# Tuning a nanobody against NUDT18

The target is the zebrafish (Danio rerio) 8-oxo-dGDP phosphatase NUDT18.

Target sequence: MDSQSSILEENLEKILRGEGLEFDSVAEQVDPVTLRKNVCYIVGAVIFNSKEEVLMVQEAKRECYGRWYLPAGRMEECESILEALQREVREEAGIDCQPITLLLVQEQGPRWVRFIFLAEETGGSLKTTAEADDESLQAHWWDRKSPLPLRAHDILSLIDAGLKYRRNPWFPVTQPVDFPCHVVCQRLFLTFISSRADADDRLWLLMSNNNTSHHPRLPIVVSFRTYISKAVSKLIEDCMPSSYISVHIRGILGVQHNGRIPGKTDGICFNTLVLLENTEEGAEIGSPPSLETDCYRWQEVTNQGLKAKIIERIKDGSVLPFQSL

Starting nanobody, the first template, numbered sequentially along the chain: QVQLQESGGGLVQAGGSLRLSCTTSGDKFSYHSMSWFRQAPGEEREFVGAISASGRRTDYADSVEGRFTISRDNAKNTFYLQMNSLKTEDTAVYYCAEDIWGYSYGLTEVYFDYWGQGTQVTVSS

Backbone model:
């Protein structure tokens, strides 16, 4: 294989490991998003002690005064996602923490994203009522059984996600990586698998054709006014409109953000694993769907080691869940 | 059209064992996660357990963990539930379900595209 195929394979390996890639230049024609002006990012923490009690904070805000919730809050300018998490836990609960993994990413379109982490206590001391302020009244470890007036019940499923991860962890862990991005978008690890009865499956990836760079590129879909997850369906409708395809977003392989330059690097790139399946009944399909544009091409993954890793990732379900609210 | 067929139900004494099987006519079984649910009379359908498409990741309801084991054989398009140390509370109709969206940690509400007809398990005292 030539040097461009080797570069592509190396980049695919990086994405599978959660390392990320520099953001491609195609987005130069799209206005950057700006934190706290047209996007809002929320961080939240699930933290257990040695008794499997969960860290809870008592709300100081008038609308939910005295109600309990997970440590959570808005990201601020010039922070990484991890810095925001550690700051919020410290401010609200008095606890220092080390993130273990993202458990879930939630979205309400491109303007609102919430990052839920499993984390562990590394220091500090619980905030007491003597330390009450506008951030929180106090913090406690909750046994998950005693009556506690909750601000909202959505956190119960998040706490359960943390417990389930501890019993059956996935690897690699998924944490945000330090790469600048100016828009809310997805880099698509978009797969098609053709099956034959007595042969190994063949694996195809959708690749971008309009790249003049020396680097092989996966497609990027930018989200503006619809759910982030819906941008995948739009790409499929635009380039494969005559095909009978179901689109399955398996989850997120990685999250790229750094936030260092307000209004320029406030975006997020999700590296998203997608599986396409042919829904045409009875057809033997040995090739991926026809493309009705020159913007993309199908690339077969012929490296057996890489192919096996990708198929394993699709089948194993070791990907960060992505939930549209 | 995918069709799921459960088998292996029956009557068993408390403390006994049963093995349920679920077969599918689908051609993409090895790419889908699978789940077992159960429904006792007058109750809502309850999650029992799930297994990823690879077979390497499993999850169980607290009420059955340690007693039930889920497995799959992708070459045979077959999905199993081994039930040991059965209790009268395990009496229910057991359903298999195929999830083409993927396996999701910490989310208990999962969309399933295909369901079986169910098989009765009765545990006598």
């Amino acid at each position: 294989m030539d040097s461009q195929s080797s570069i592509l394979e190396e980049n695919l390996e990086k994405i599978l490991r959660g390392e990320g890639l520099e953001f491609d230049s195609v987005a130069e024609q799209v206005d950057p998003v700006t934190l706290r002006k047209n996007v809002c990012y929320i961080v939240g923490a699930v933290i257990f002690n040695s008794k499997e009690e969960v860290l809870m904070v008592q709300e100081a805000k008038r609308e939910c005064y005295g109600r309990w919730y997970l440590p959570a809050g808005r990201m601020e300018e010039c922070e990484s996602i991890l810095e925001a998490l550690q700051r919020e836990v410290r401010e609200e609960a008095g606890i220092d923490c080390q993130p273990i993994t993202l458990l879930l990413v939630q979205e309400q379109g491109p303007r609102w994203v919430r990052f839920i982490f499993l984390a562990e206590e590394t220091g500090g001391s619980l905030k007491t009522t003597a330390e009450a302020d506008d951030e929180s009244l106090q913090a406690h470890w909750w046994d998950r059984k005693s009556p506690l007036p909750l601000r909202a019940h959505d956190i119960l499923s998040l706490i359960d996600a943390g417990l389930k991860y501890r019993r059956n962890p996935w690897f690699p862990v998924t944490q945000p990586v330090d790469f600048p991005c100016h828009v809310v978008c997805q880099r698509l690890f978009l797969t098609f698998i053709s099956s034959r009865a007595d042969a190994d499956d063949r694996l195809w990836l959708l690749m971008s054709n309009n790249n003049t760079s020396h680097h092989p590129r996966l497609p990027i879909v930018v989200s503006f006014r619809t759910y982030i997850s819906k941008a995948v369906s739009k790409l499929i409708e635009d380039c494969m409109p005559s095909s009978y395809i179901s689109v399955h977003i398996r989850g997120i392989l990685g999250v790229q953000h750094n936030g260092r330059i307000p209004g320029k690097t406030d975006g997020i790139c999700f590296n998203t694993l997608v599986l396409l399946e042919n829904t045409e009944e009875g057809a033997e399909i040995g090739s991926p769907p026809s493309l009705e544009t020159d913007c993309y091409r199908w690339q077969e993954v012929t490296n057996q080691g890489l192919k096996a890793k990708i198929i394993e990732r699709i089948k194993d379900g070791s990907v960060l869940p992505f939930q549209s609210l | 059209q995918v069709q799921l067929q459960e088998s292996g139900g029956g009557l068993v004494q408390a403390g006994g064992s049963l093995r349920l099987s679920c077969t599918t006519s689908g051609d993409k079984f090895s790419y889908h996660s699978m789940s077992w649910f159960r429904q006792a009379p007058g109750e809502e359908r309850e999650f029992v357990g799930a297994i990823s498409a690879s077979g390497r990741r499993t999850d169980y309801a607290d009420s059955v963990e340690g007693r039930f084991t889920i497995s799959r054989d992708n070459a045979k398009n077959t999905f199993y539930l081994q039930m040991n140390s059965l209790k009268t509370e395990d009496t229910a109709v057991y359903y298999c379900a195929e999830d083409i969206w993927g396996y999701s940690y910490g989310l208990t509400e999962v969309y399933f595209d295909y369901w079986g007809q169910g098989t009765q398990v009765t545990v006598s005292s």

Every structure and outcome here is a computed prediction, and none comes from an experiment.

## Round 1: A53N

What happens when the small alanine in CDR2 becomes asparagine?

Result: A53N ranks far worse, and the template stays. Binder A53 rests against target K315, and their backbones share a hydrogen bond. The variant cannot be placed reliably, so crowding by the larger side chain is only a guess.

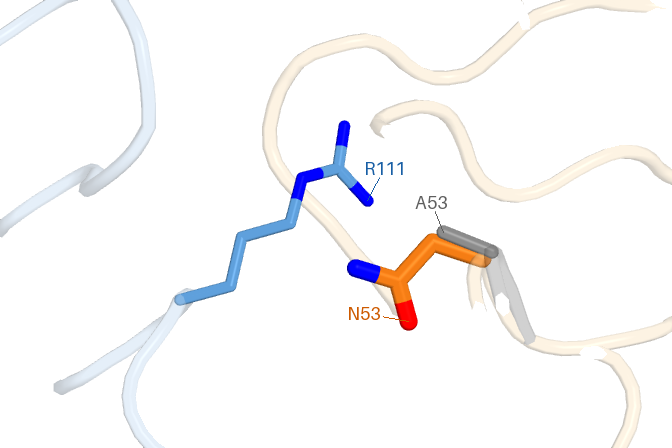
A53N near target R111, old binder overlaid on the new pose, with the old side chain gray, the new orange and the target blue. Each close-up shows one of several predicted models, with close polar atoms joined by dashes; some don't hold up in repeat predictions, and the text doesn't count them.

## Round 2: S54V

How does valine fare in place of the neighboring serine?

Result: S54V is predicted to be very harmful and is dropped. Binder S54 hydrogen-bonds to target D316 and the backbone of K315. Valine yields no trustworthy pose; a branched, nonpolar group may fit this polar spot poorly.

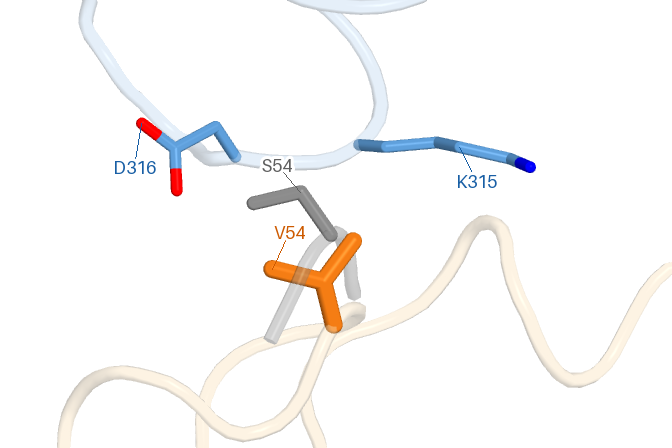
S54V with target K315 and D316.

## Round 3: S54E

What about glutamate at the same position?

Result: S54E ranks about the same, so serine stays. Glutamate forms a salt bridge with target K315 but approaches the similarly charged E312. The pose shifts, and binder R56 loses its salt bridge to target D316. Gains and losses plausibly cancel.

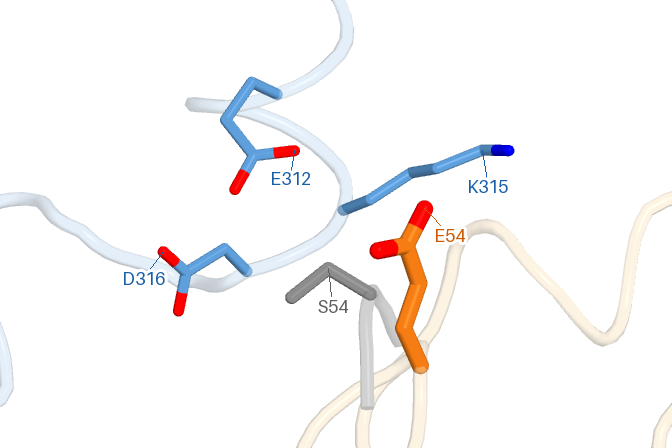
S54E with target E312, K315 and D316.

## Round 4: A53G

What if binder position 53 has no side chain at all?

Result: A53G ranks better and becomes the template. Glycine keeps the backbone hydrogen bond to target K315 without packing against it, while binder W101 gains contact with target I249. Taken with asparagine, this suggests that the loop benefits from less bulk or more backbone freedom.

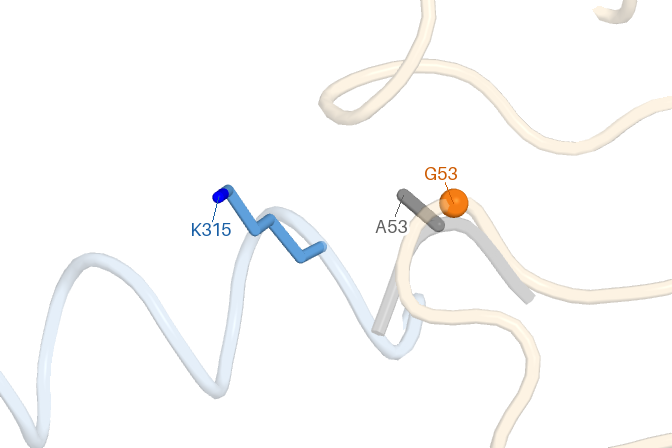
A53G with target K315.

## Round 5: G106Y

How does the design respond when a CDR3 glycine becomes tyrosine?

Result: The change is predicted to be harmless, but is not kept. Glycine has no stable contact, whereas tyrosine lies against target K164 and W170. The pose moves and binder W101 leaves target I249, perhaps offsetting the new packing.

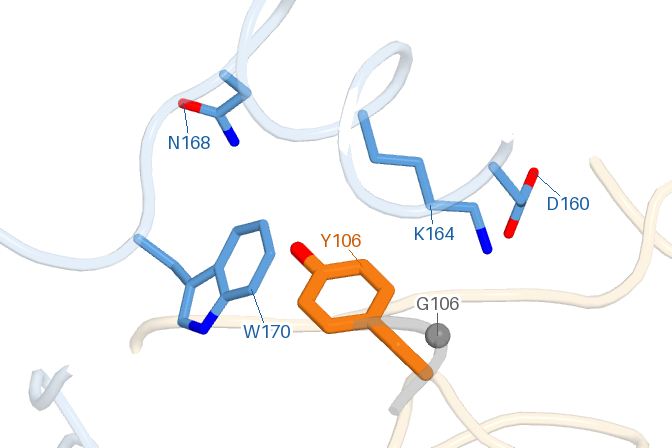
G106Y with target D160, K164, N168 and W170.

## Round 6: D27M

Does replacing a CDR1 aspartate with methionine matter?

Result: D27M ranks level with the template, which stays. Aspartate has no lasting partner, and methionine only grazes target E277. Elsewhere, hydrogen bonds appear while some packing disappears.

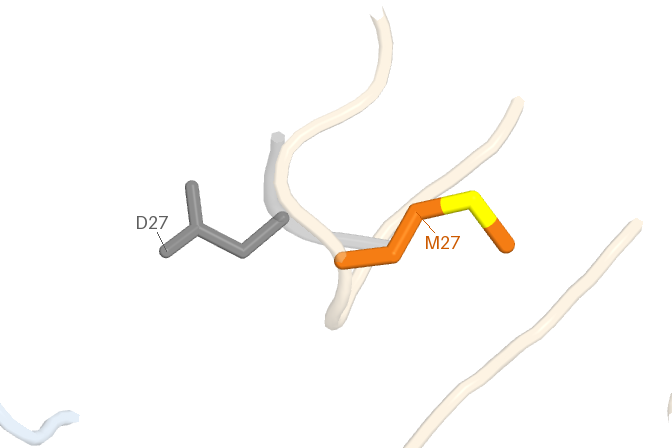
D27M, with no target residue near enough to draw.

## Round 7: D27F

And if that aspartate becomes phenylalanine?

Result: D27F ranks slightly better and is carried forward. Like methionine, the ring merely brushes target E277, so the contacts do not explain the small gain.

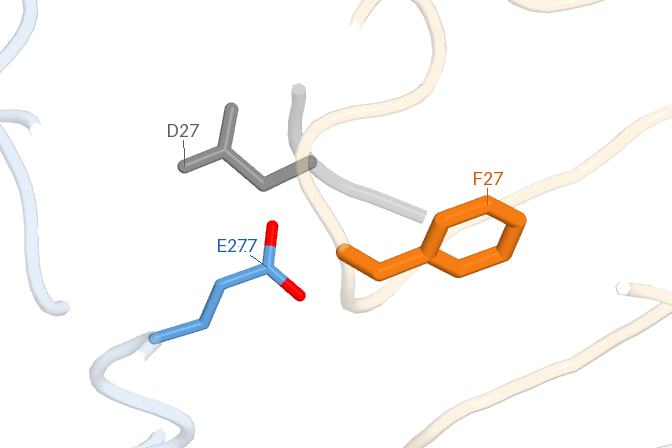
D27F with target E277.

## Round 8: E98H + Y103R

What comes of placing histidine and arginine in CDR3 together?

Result: The pair ranks about the same and is set aside. Binder position 98 makes only glancing contact with target H248, before and after. Binder Y103 packs against target W170, whereas arginine just skims F322 in a shifted pose. Their separate effects are unknown.

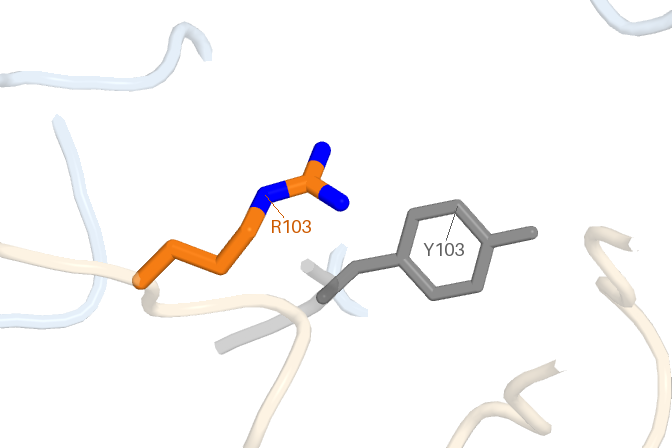
Y103R, old binder overlaid on the new pose, with no target residue near enough to draw.

## Round 9: E98R + V110E

Suppose one CDR3 charge is reversed and a valine in the same loop becomes glutamate: what follows?

Result: Together they are predicted to be helpful, and both enter the template. Where binder E98 hardly reaches target H248, R98 forms a salt bridge with target E277. Binder H32 also gains a hydrogen bond to target R250. Position 110 holds no steady contact either way, so charge pairing is the likelier cause, though this round cannot separate the two changes.

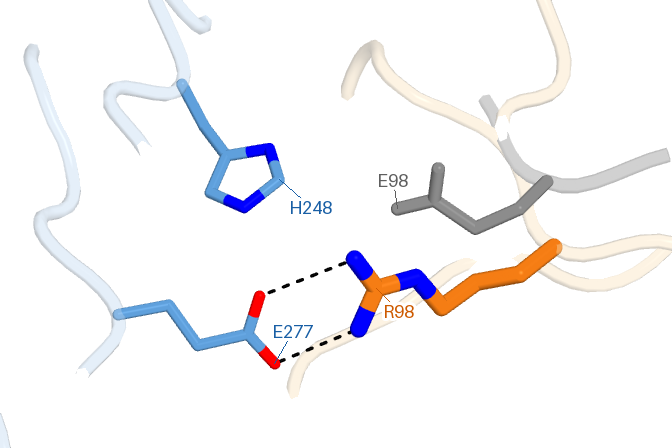
E98R with target H248 and E277.

## Round 10: H32E

How does an acid compare with the histidine in CDR1?

Result: H32E is predicted to be harmless, with no gain, and histidine stays. Histidine leans on target H248 and hydrogen-bonds to R250. Glutamate makes a salt bridge with R250 but sits near target E277, where repulsion may cancel the benefit.

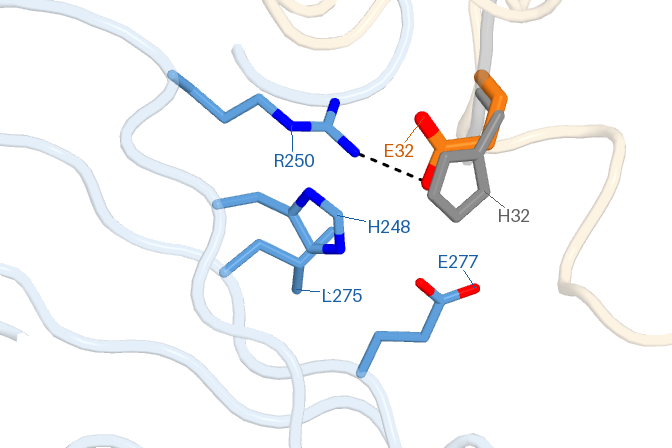
H32E with target H248, R250, L275 and E277.

## Round 11: R98N

What does asparagine do in place of binder R98?

Result: R98N ranks worse, so arginine remains. The shorter, neutral side chain loses the salt bridge to target E277, and binder H32 loses its bond to target R250. Despite new contacts elsewhere in CDR3, the drop suggests that arginine's reach and charge matter.

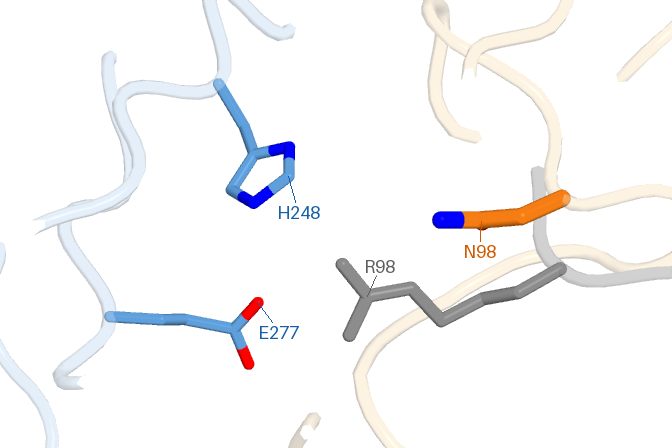
R98N with target H248 and E277.

## Round 12: H32Y

How does tyrosine do at binder position 32?

Result: H32Y ranks better and joins the template. Tyrosine gives up histidine's bond to target R250, but keeps the packing against H248, hydrogen-bonds to it and reaches L275. The backbones of binder W101 and G102 now bond to R250. These gains appear to outweigh a lost salt bridge between binder D59 and target K164.

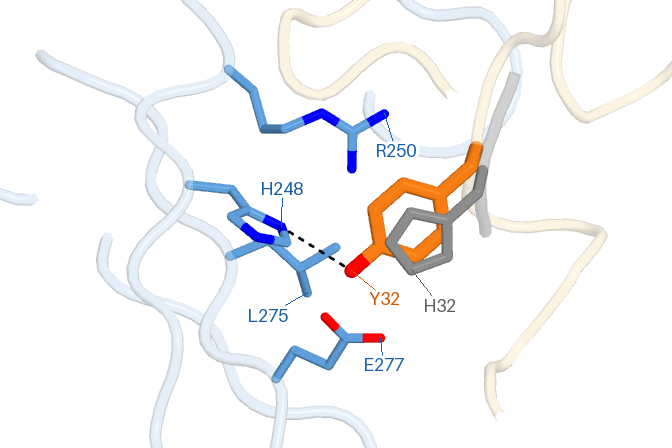
H32Y with target H248, R250, L275 and E277.

## Round 13: R57Q + R98Y

What if arginines in CDR2 and CDR3 both become neutral?

Result: The pair is predicted to be very harmful and is discarded. Binder Q57 still packs against target W170, its hydrogen bond moving from the backbone of P169 to that of W170. Binder Y98 loses the salt bridge to target E277, and Y32 its bond to target H248. Round 11 makes position 98 a suspect, but R57Q may contribute.

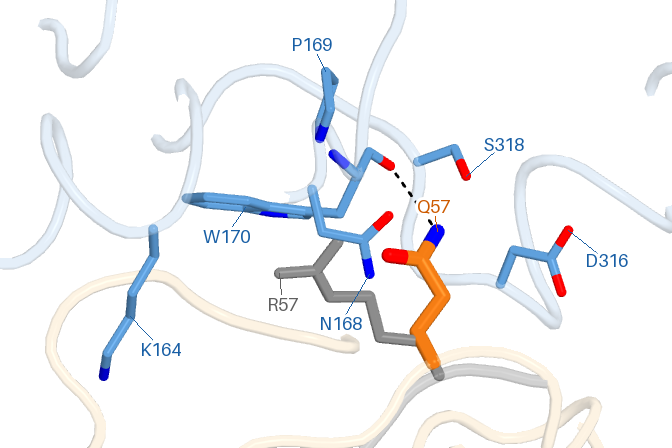
R57Q with target K164, N168, P169, W170, D316 and S318.

## Round 14: Y32L

Where does leucine stand against the tyrosine at binder position 32?

Result: Y32L ranks far worse, and tyrosine stays. Leucine still touches target H248 but loses the hydrogen bond and the contact with L275. Binder Y31 also loses contacts with target D201 and R250. Hydrophobic packing alone seems insufficient here.

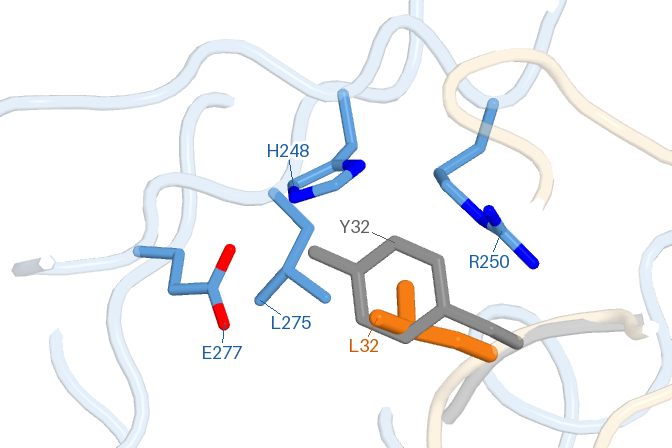
Y32L with target H248, R250, L275 and E277.

## What the predictions favor

The best design is the round 12 template, carrying D27F + H32Y + A53G + E98R + V110E. It ranks far better than the start, and its interface is predicted with confidence.

Final sequence: QVQLQESGGGLVQAGGSLRLSCTTSGFKFSYYSMSWFRQAPGEEREFVGAISGSGRRTDYADSVEGRFTISRDNAKNTFYLQMNSLKTEDTAVYYCARDIWGYSYGLTEEYFDYWGQGTQVTVSS

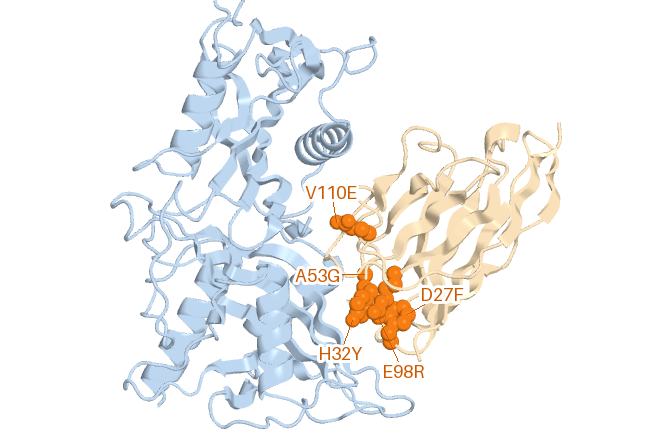
The final complex, target pale blue and binder pale orange, with side chains that differ from the start as orange spheres.

Around target H248, L275 and E277, the predictions favor a hydrogen-bonding aromatic at binder position 32 and a long, positive side chain at 98. Beside target K315 and D316, they favor glycine at binder position 53 and a polar residue at 54. Phenylalanine at 27 offers a slight, unexplained advantage.

Other modelled contacts are not tested individually. Binder Y31 packs among target I193, I311 and I314, and binder R56 pairs with target E312 and D316. In CDR3, W101 covers target P321 to Q323, Y103 and Y105 meet target W170, and E110 now hydrogen-bonds to target Q323.

The predictions disfavor asparagine at binder position 53, valine at 54, leucine at 32 and a neutral replacement for R98. They show no net reward for an acid that gains a salt bridge while landing beside target E277 or E312.